Target, a thioredoxin-like fold domain-containing protein from Polarella glacialis: MAHWAVEIFGAELKTPAGLQPTHEVLAAKRAVLVYFCDRWCPPLSGLMESYEGHEEADVEIVFVSSDEYQSAADYDEQCSSMPWAALLGDGAAAAGLMSRFACTGVPFLAVLDGSDGRLVCRNGRKNVERRERDLRSCLIAWGL

Starting design, a 67-residue minibinder: MSEEELREIFRKLGPKIKDTDENFADFKEGFRQIALEVIRNPEAEPDILEEYGEDFADYVAYVRENL

Folding the sequences together gives this model.
């Protein structure tokens, strides 16, 4: 089954449960958050806590490493510290996404409409960093 | 706005994004969509003028004239 996300993220995503089809991981989501970071960027405050409500809010996160020289072992280790999905390690795909979102630096959180992949907000970081980080409140702010 | 001018804006994304035709094409598509969103809703993307300054403002004017 073709899904808009396959063109953006490829056929499979890395997840805590192993490699999974992109269309299954991102099926029926209200929002897909694309999280760009490298090993050296400051922690994105509150993202882990916000993610605790992701199932109820129908939100998923896809991590994209901006570290083009990261070894496969270092990438796997970084992904293992995250509860969400991640792009399969290929720097070319990451650069394309950063270009598509006009990303000037990391950490960067792009908000996509889960139904069609439309970029809704390039500044999801500010919504997530608020002290009372409720994904449902974030969805309202994003118009989703 | 010429493709050369737009590519110079693209190059400002820094050394982590290699200047290739493929990456530039993605940037052109994305930057145009962002401009269209700002034309529809001026409050969309409140930080983009701080990020891109006159480059984005000039680009929006160009897009607006070619709608």
């Amino acid at each position: 089954m073709a899904h808009w996300a396959v063109e953006i993220f490829g056929a499979e995503l890395k997840t805590p449960a192993g490699l999974q089809p992109t269309h299954e991981v991102l099926a029926a989501k209200r929002a897909v958050l694309v999280y760009f970071c490298d090993r050296w960027c400051p922690p994105l405050s509150g993202l882990m806590e916000s993610y605790e409500g992701h199932e109820e809010a129908d939100v998923e996160i896809v991590f994209v490493s901006s570290d083009e020289y990261q070894s496969a072992a270092d990438y796997d280790e970084q992904c293992s510290s995250m509860p969400w999905a991640a792009l399969l390690g290929d720097g070319a795909a990451a650069a394309g996404l950063m270009s598509r979102f006009a990303c000037t630096g990391v950490p960067f959180l792009a908000v996509l409409d889960g139904s069609d992949g439309r970029l809704v907000c390039r500044n999801g970081r500010k919504n997530v960093e608020r002290r009372e980080r409720d994904l449902r409140s974030c969805l309202i702010a994003w118009g989703l | 706005m010429s493709e050369e001018e737009l590519r110079e804006i693209f190059r400002k994304l820094g050394p982590k994004i290699k200047d290739t035709d493929e990456n530039f094409a993605d940037f052109k598509e994305g930057f145009r969509q962002i401009a269209l969103e700002v034309i529809r809703n001026p409050e969309a993307e409140p930080d983009i003028l701080e990020e891109y300054g006159e480059d984005f403002a000039d680009y929006v004017a160009y897009v607006r004239e070619n709608l």

The site spans a helical stretch of the target around A95 to R100, the loop from A102 to T104, and a second loop from G117 to N123. Its hydrophobic side chains lie among the positively charged R100, R118, R122 and K126. All structures and outcomes here come from computation, and no binding has been measured. Each step makes substitutions in the parent, the best design so far.

## Step 1: D47N, E51D, Y52H

Problem: What do D47N, E51D and Y52H do in binder helix 3?

Solution: They are predicted to be very damaging, so the parent stays. Its D47 and E51 form salt bridges with target K126 and R122, while Y52 hydrogen-bonds to the backbone of target A102. The variant has no reliable placement, perhaps because it gives up charge and reach together.

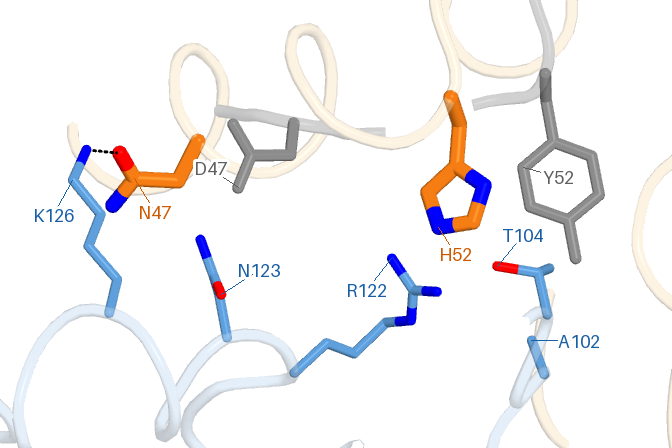
Y52H and D47N near target A102, T104, N123 and K126, with old side chains gray, new ones orange and target residues blue. Here and below, any dashes link polar atoms that lie close in one sampled model; the text follows the consensus of the predictions, so the two can differ.

## Step 2: D26E, Y62F

Problem: How do D26E in helix 2 and Y62F in helix 4 fare?

Solution: The pair scores above the parent and is carried forward. Like the aspartate, E26 rests against target G96 and S99 and pairs with R100. Its extra length may ease that salt bridge. Position 62 makes no steady contact before or after, but its contribution cannot be separated.

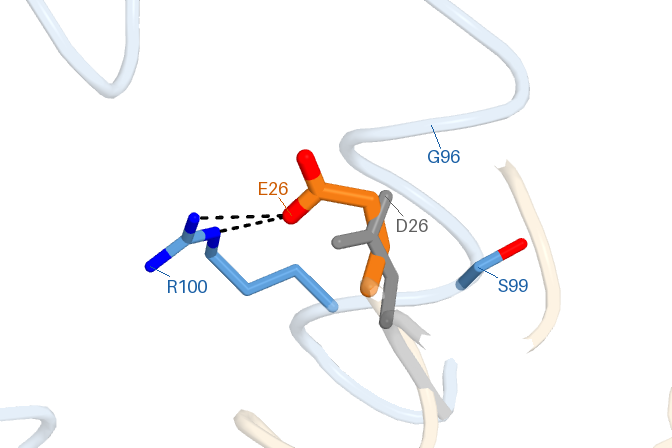
D26E beside target G96, S99 and R100.

## Step 3: E26W, F31M

Problem: What follows from E26W and F31M in helix 2?

Solution: The calculation strongly disfavors them and finds no dependable binding arrangement. Tryptophan cannot replace the salt bridge to target R100, and flexible methionine may cover target A102 less well than the phenylalanine ring.

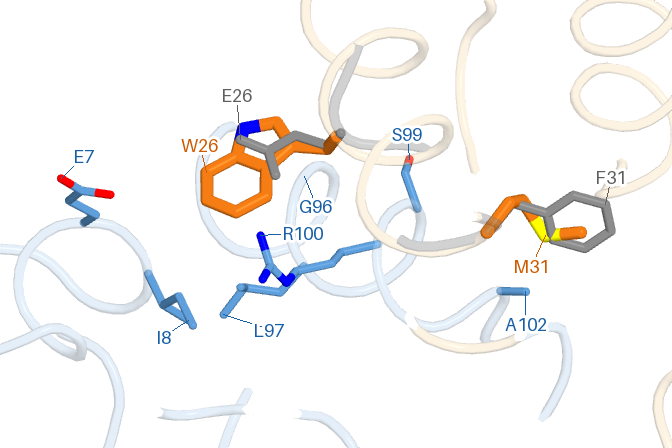
E26W and F31M with target G96, S99, R100 and A102.

## Step 4: E26L, E45Y, E51D

Problem: How does the design respond to E26L, E51D and the loop substitution E45Y?

Solution: It scores far below the parent, and its placement is uncertain. Binder E26 pairs with target R100, and E45 and E51 with R122. Removing or shortening these acids probably leaves the arginines poorly matched.

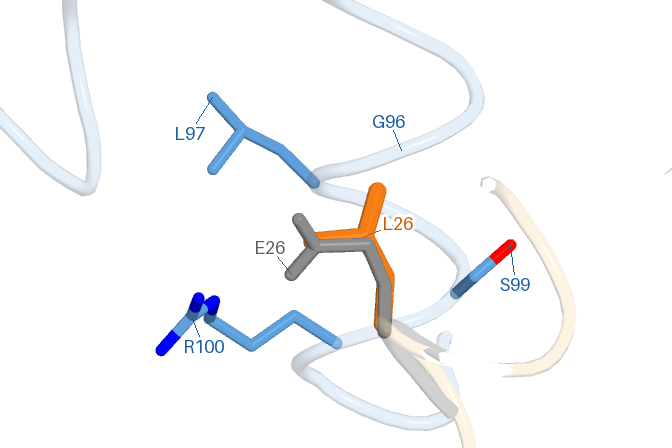
E26L, overlaid on the parent's pose, near target G96, S99 and R100.

## Step 5: E29L, E37R

Problem: What is the effect of E29L and E37R in helix 2?

Solution: The predicted damage is large, with no convincing complex. In the parent, E29 only grazes target R100, while E37 forms a salt bridge with target R118. Arginine at 37 could turn that attraction into repulsion.

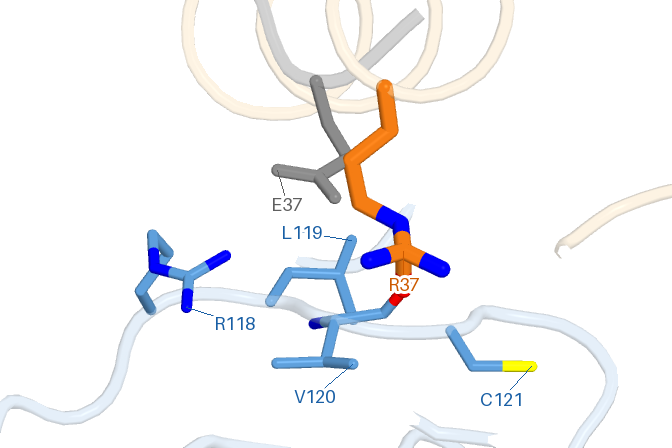
E37R beside target R118 to C121.

## Step 6: E45F, E51N

Problem: Where do E45F and E51N leave the design?

Solution: It falls far below the parent and cannot be placed with confidence. Both glutamates pair with target R122, and E45 also hydrogen-bonds to its backbone. Neutral replacements plausibly loosen this attachment.

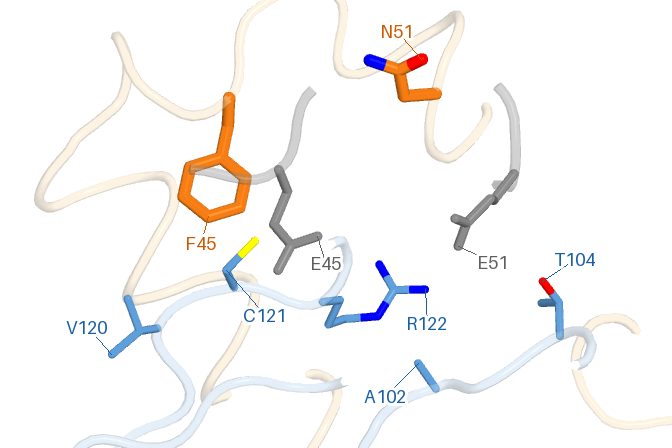
E51N and E45F, overlaid on the parent's pose, near target T104, V120 and R122.

## Step 7: E26A, A44E

Problem: What happens with E26A and the loop substitution A44E?

Solution: They are heavily disfavored, leaving the binding geometry unresolved. Alanine removes the charge facing target R100. Binder A44 only brushes target V120 and C121, a nonpolar spot that may not suit glutamate.

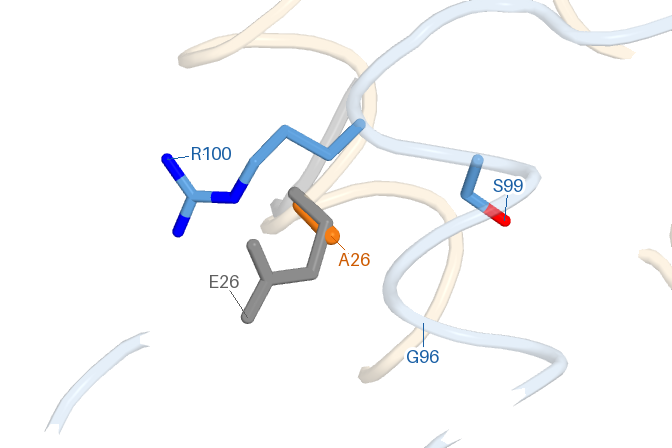
E26A with target G96, S99 and R100.

## Step 8: I17M, N23Q

Problem: How do I17M, in the first loop, and N23Q, in helix 2, compare with the parent?

Solution: They score far below it, without a trustworthy pose. Binder I17 lies against target M98, and N23 against A95. Both replacements keep similar chemistry but are longer, so shape may matter here.

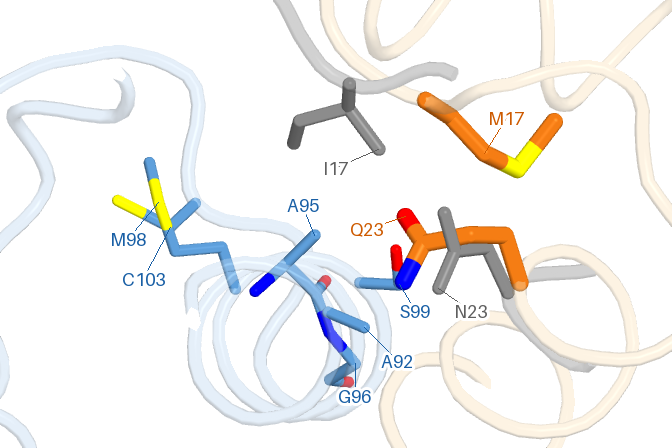
N23Q and I17M, overlaid on the parent's pose, near target A95 and M98.

## Step 9: E26V, R40E

Problem: What do E26V and R40E do in helix 2?

Solution: The pair is predicted to be very damaging, and no clear pose emerges. Binder R40 sits near the like-charged target R118, so reversing it might relieve repulsion. Any such gain may be outweighed by valine's inability to pair with target R100.

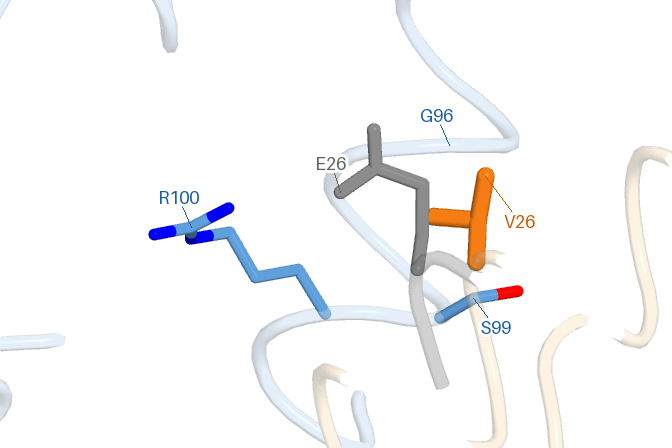
E26V beside target G96, S99 and R100.

## Step 10: G14L, Q33E, E37L

Problem: What comes of G14L in the first loop, with Q33E and E37L in helix 2?

Solution: The calculation strongly favors this variant, which becomes the parent. Positions 14 and 33 previously lack steady contacts. Now L14 nestles against target S99, A102 and T104, and E33 hydrogen-bonds to the backbone of target L119. L37 trades the R118 salt bridge for contact with target L119 and V120.

Elsewhere, binder E29 gains a salt bridge to target R100, I17 reaches A95 and I48 reaches R122, while L13 leaves A102. Covering more nonpolar surface probably helps, though no single substitution can take the credit.

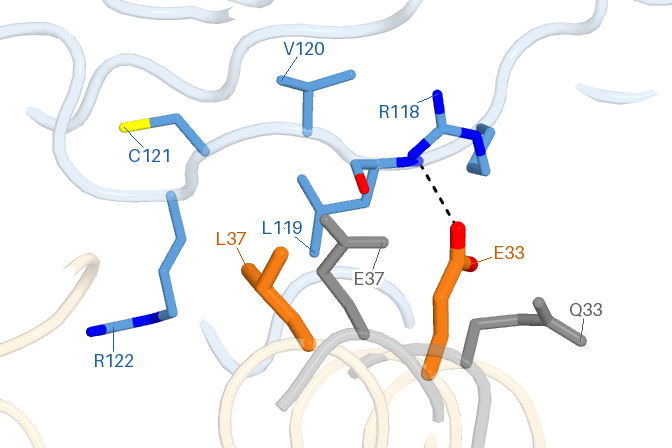
E37L and Q33E along target R118 to R122.

## Step 11: F27Y, I48V

Problem: How do F27Y in helix 2 and I48V in helix 3 fare?

Solution: They score far below the parent. Y27 still meets target S99, but V48 loses R122. Binder E33 also lets go of target L119, and N23 of A95, while E29 nears the like-charged target E7. The added hydroxyl or altered helix packing may shift the whole binder.

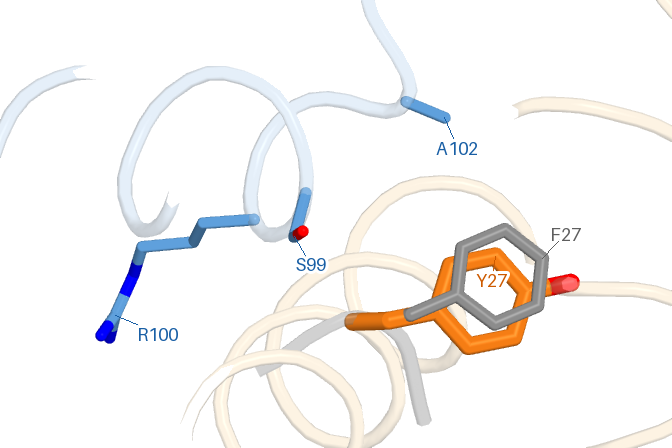
F27Y near target S99, R100 and A102.

## Step 12: L13N, E29A, D47Y

Problem: What follows when L13N in helix 1 joins E29A and D47Y?

Solution: The set is strongly disfavored, and the complex becomes uncertain. Binder L13 only skims target T104, but E29 and D47 pair with target R100 and K126. Losing those charges is a likely cause.

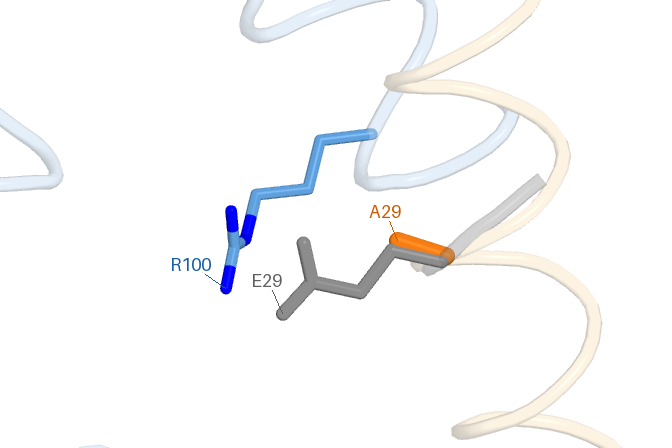
E29A beside target R100.

## Step 13: L14Y, E51D

Problem: What is the effect of L14Y with E51D?

Solution: Severe damage is predicted, with no reliable placement. Tyrosine may be too bulky where L14 meets target S99, A102 and T104. Aspartate may be too short to keep E51's hydrogen bond to target T104 and salt bridge to R122.

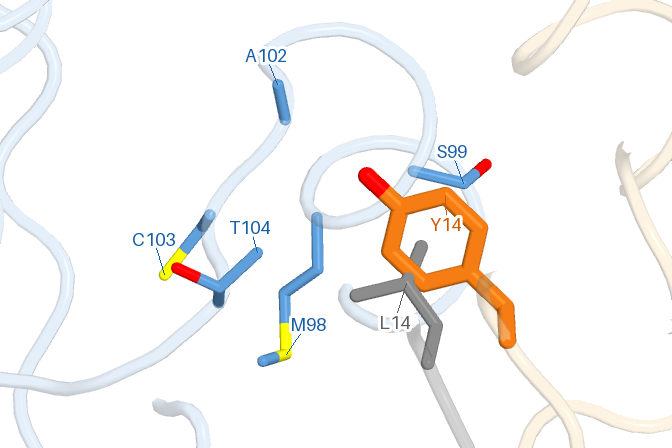
L14Y among target S99, A102 and T104.

## Step 14: E26N, E45K

Problem: How does the design respond to E26N and E45K?

Solution: It scores below the parent. N26 still touches target G96 and R100 but forms no salt bridge, and K45 leaves target R122, as expected for like charges. Binder Y52 also loses target A102. A pose survives, so neither acid is indispensable for placing this parent.

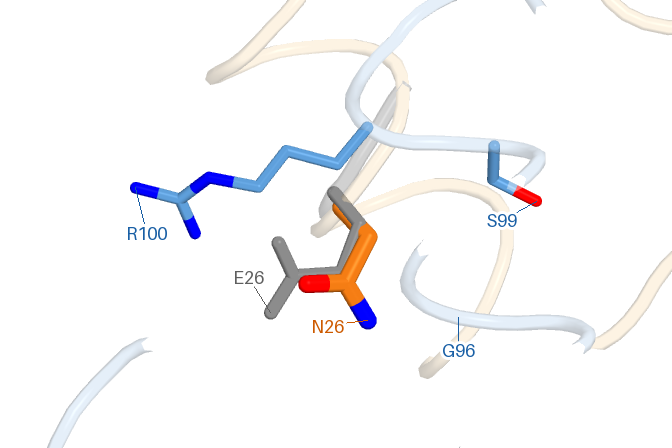
E26N with target G96, S99 and R100.

## Step 15: L14F, E33S, E51D

Problem: What do L14F, E33S and E51D do together?

Solution: They are heavily disfavored and yield no convincing complex. A ring at 14 may crowd the target around A102, while the shorter residues at 33 and 51 may fall short of target L119 and R122.

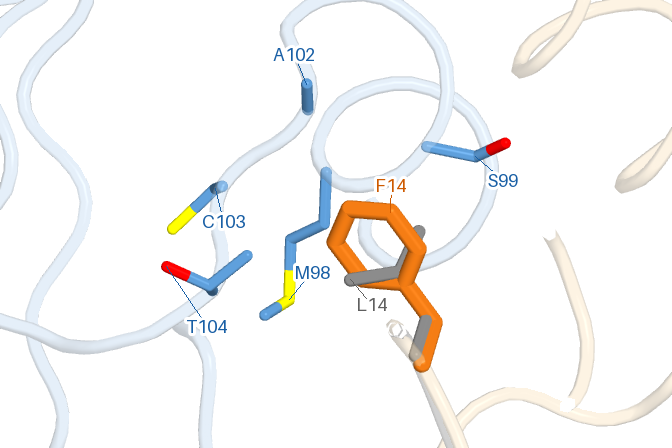
L14F among target S99, A102 and T104.

## Step 16: I48Y, E51W

Problem: What happens when helix 3 takes I48Y and E51W?

Solution: The pair is predicted to be damaging. Y48 adds a hydrogen bond to the backbone of target R122. W51 lies against target R122 and N123, but gives up the salt bridge and the T104 hydrogen bond. Binder I34 and E45 lose their packing against R122, and E45 its hydrogen bond, suggesting that the rings displace useful neighbors.

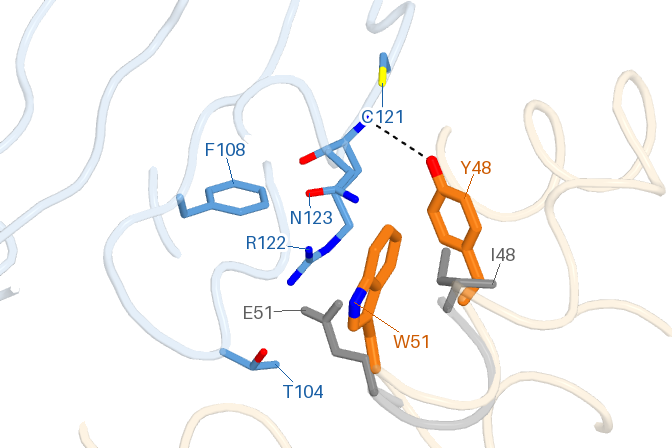
E51W and I48Y near target T104, R122 and N123.

## Step 17: I48A, D58I

Problem: How does I48A fare with D58I in helix 4?

Solution: The pair is predicted to be advantageous and is kept. A48 still touches target R122, position 58 has no steady contact either way, and binder E51 loses its hydrogen bond to target T104. These contacts do not explain the gain.

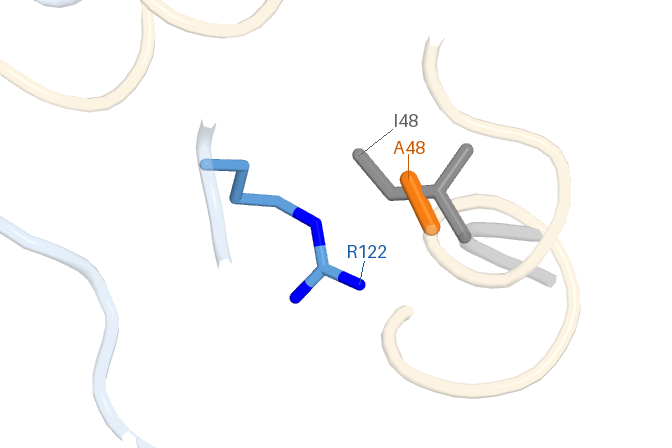
I48A beside target R122.

## What the target wants

The best design carries G14L, D26E, Q33E, E37L, I48A, D58I and Y62F. It scores far above the start, with a confidently predicted interface.

Final sequence: MSEEELREIFRKLLPKIKDTDENFAEFKEGFREIALLVIRNPEAEPDALEEYGEDFAIYVAFVRENL

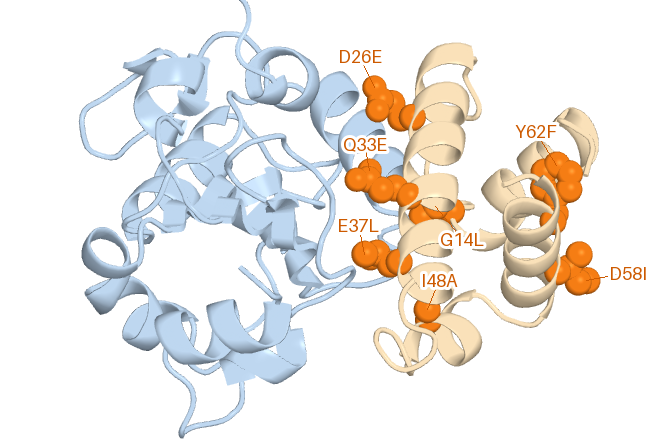
The final complex, with the target pale blue, the binder pale orange and side chains that differ from the start as orange spheres.

The predictions favor acids facing the target's positive charges: binder E26 and E29 at R100, E45 and E51 at R122, and D47 at K126. They also favor aliphatic side chains on the nonpolar patches, with binder L14 at target A102, I17 at A95 and M98, and L37 at L119 to C121. Binder E33 and Y52 add hydrogen bonds to the target backbone, and alanine suffices at 48.

The calculation disfavors variants that remove those acids, shorten E51, put aromatic rings at 14 or 48, or place positive charges at 37 or 45. Because every step combines substitutions, these preferences are inferred from groups of changes.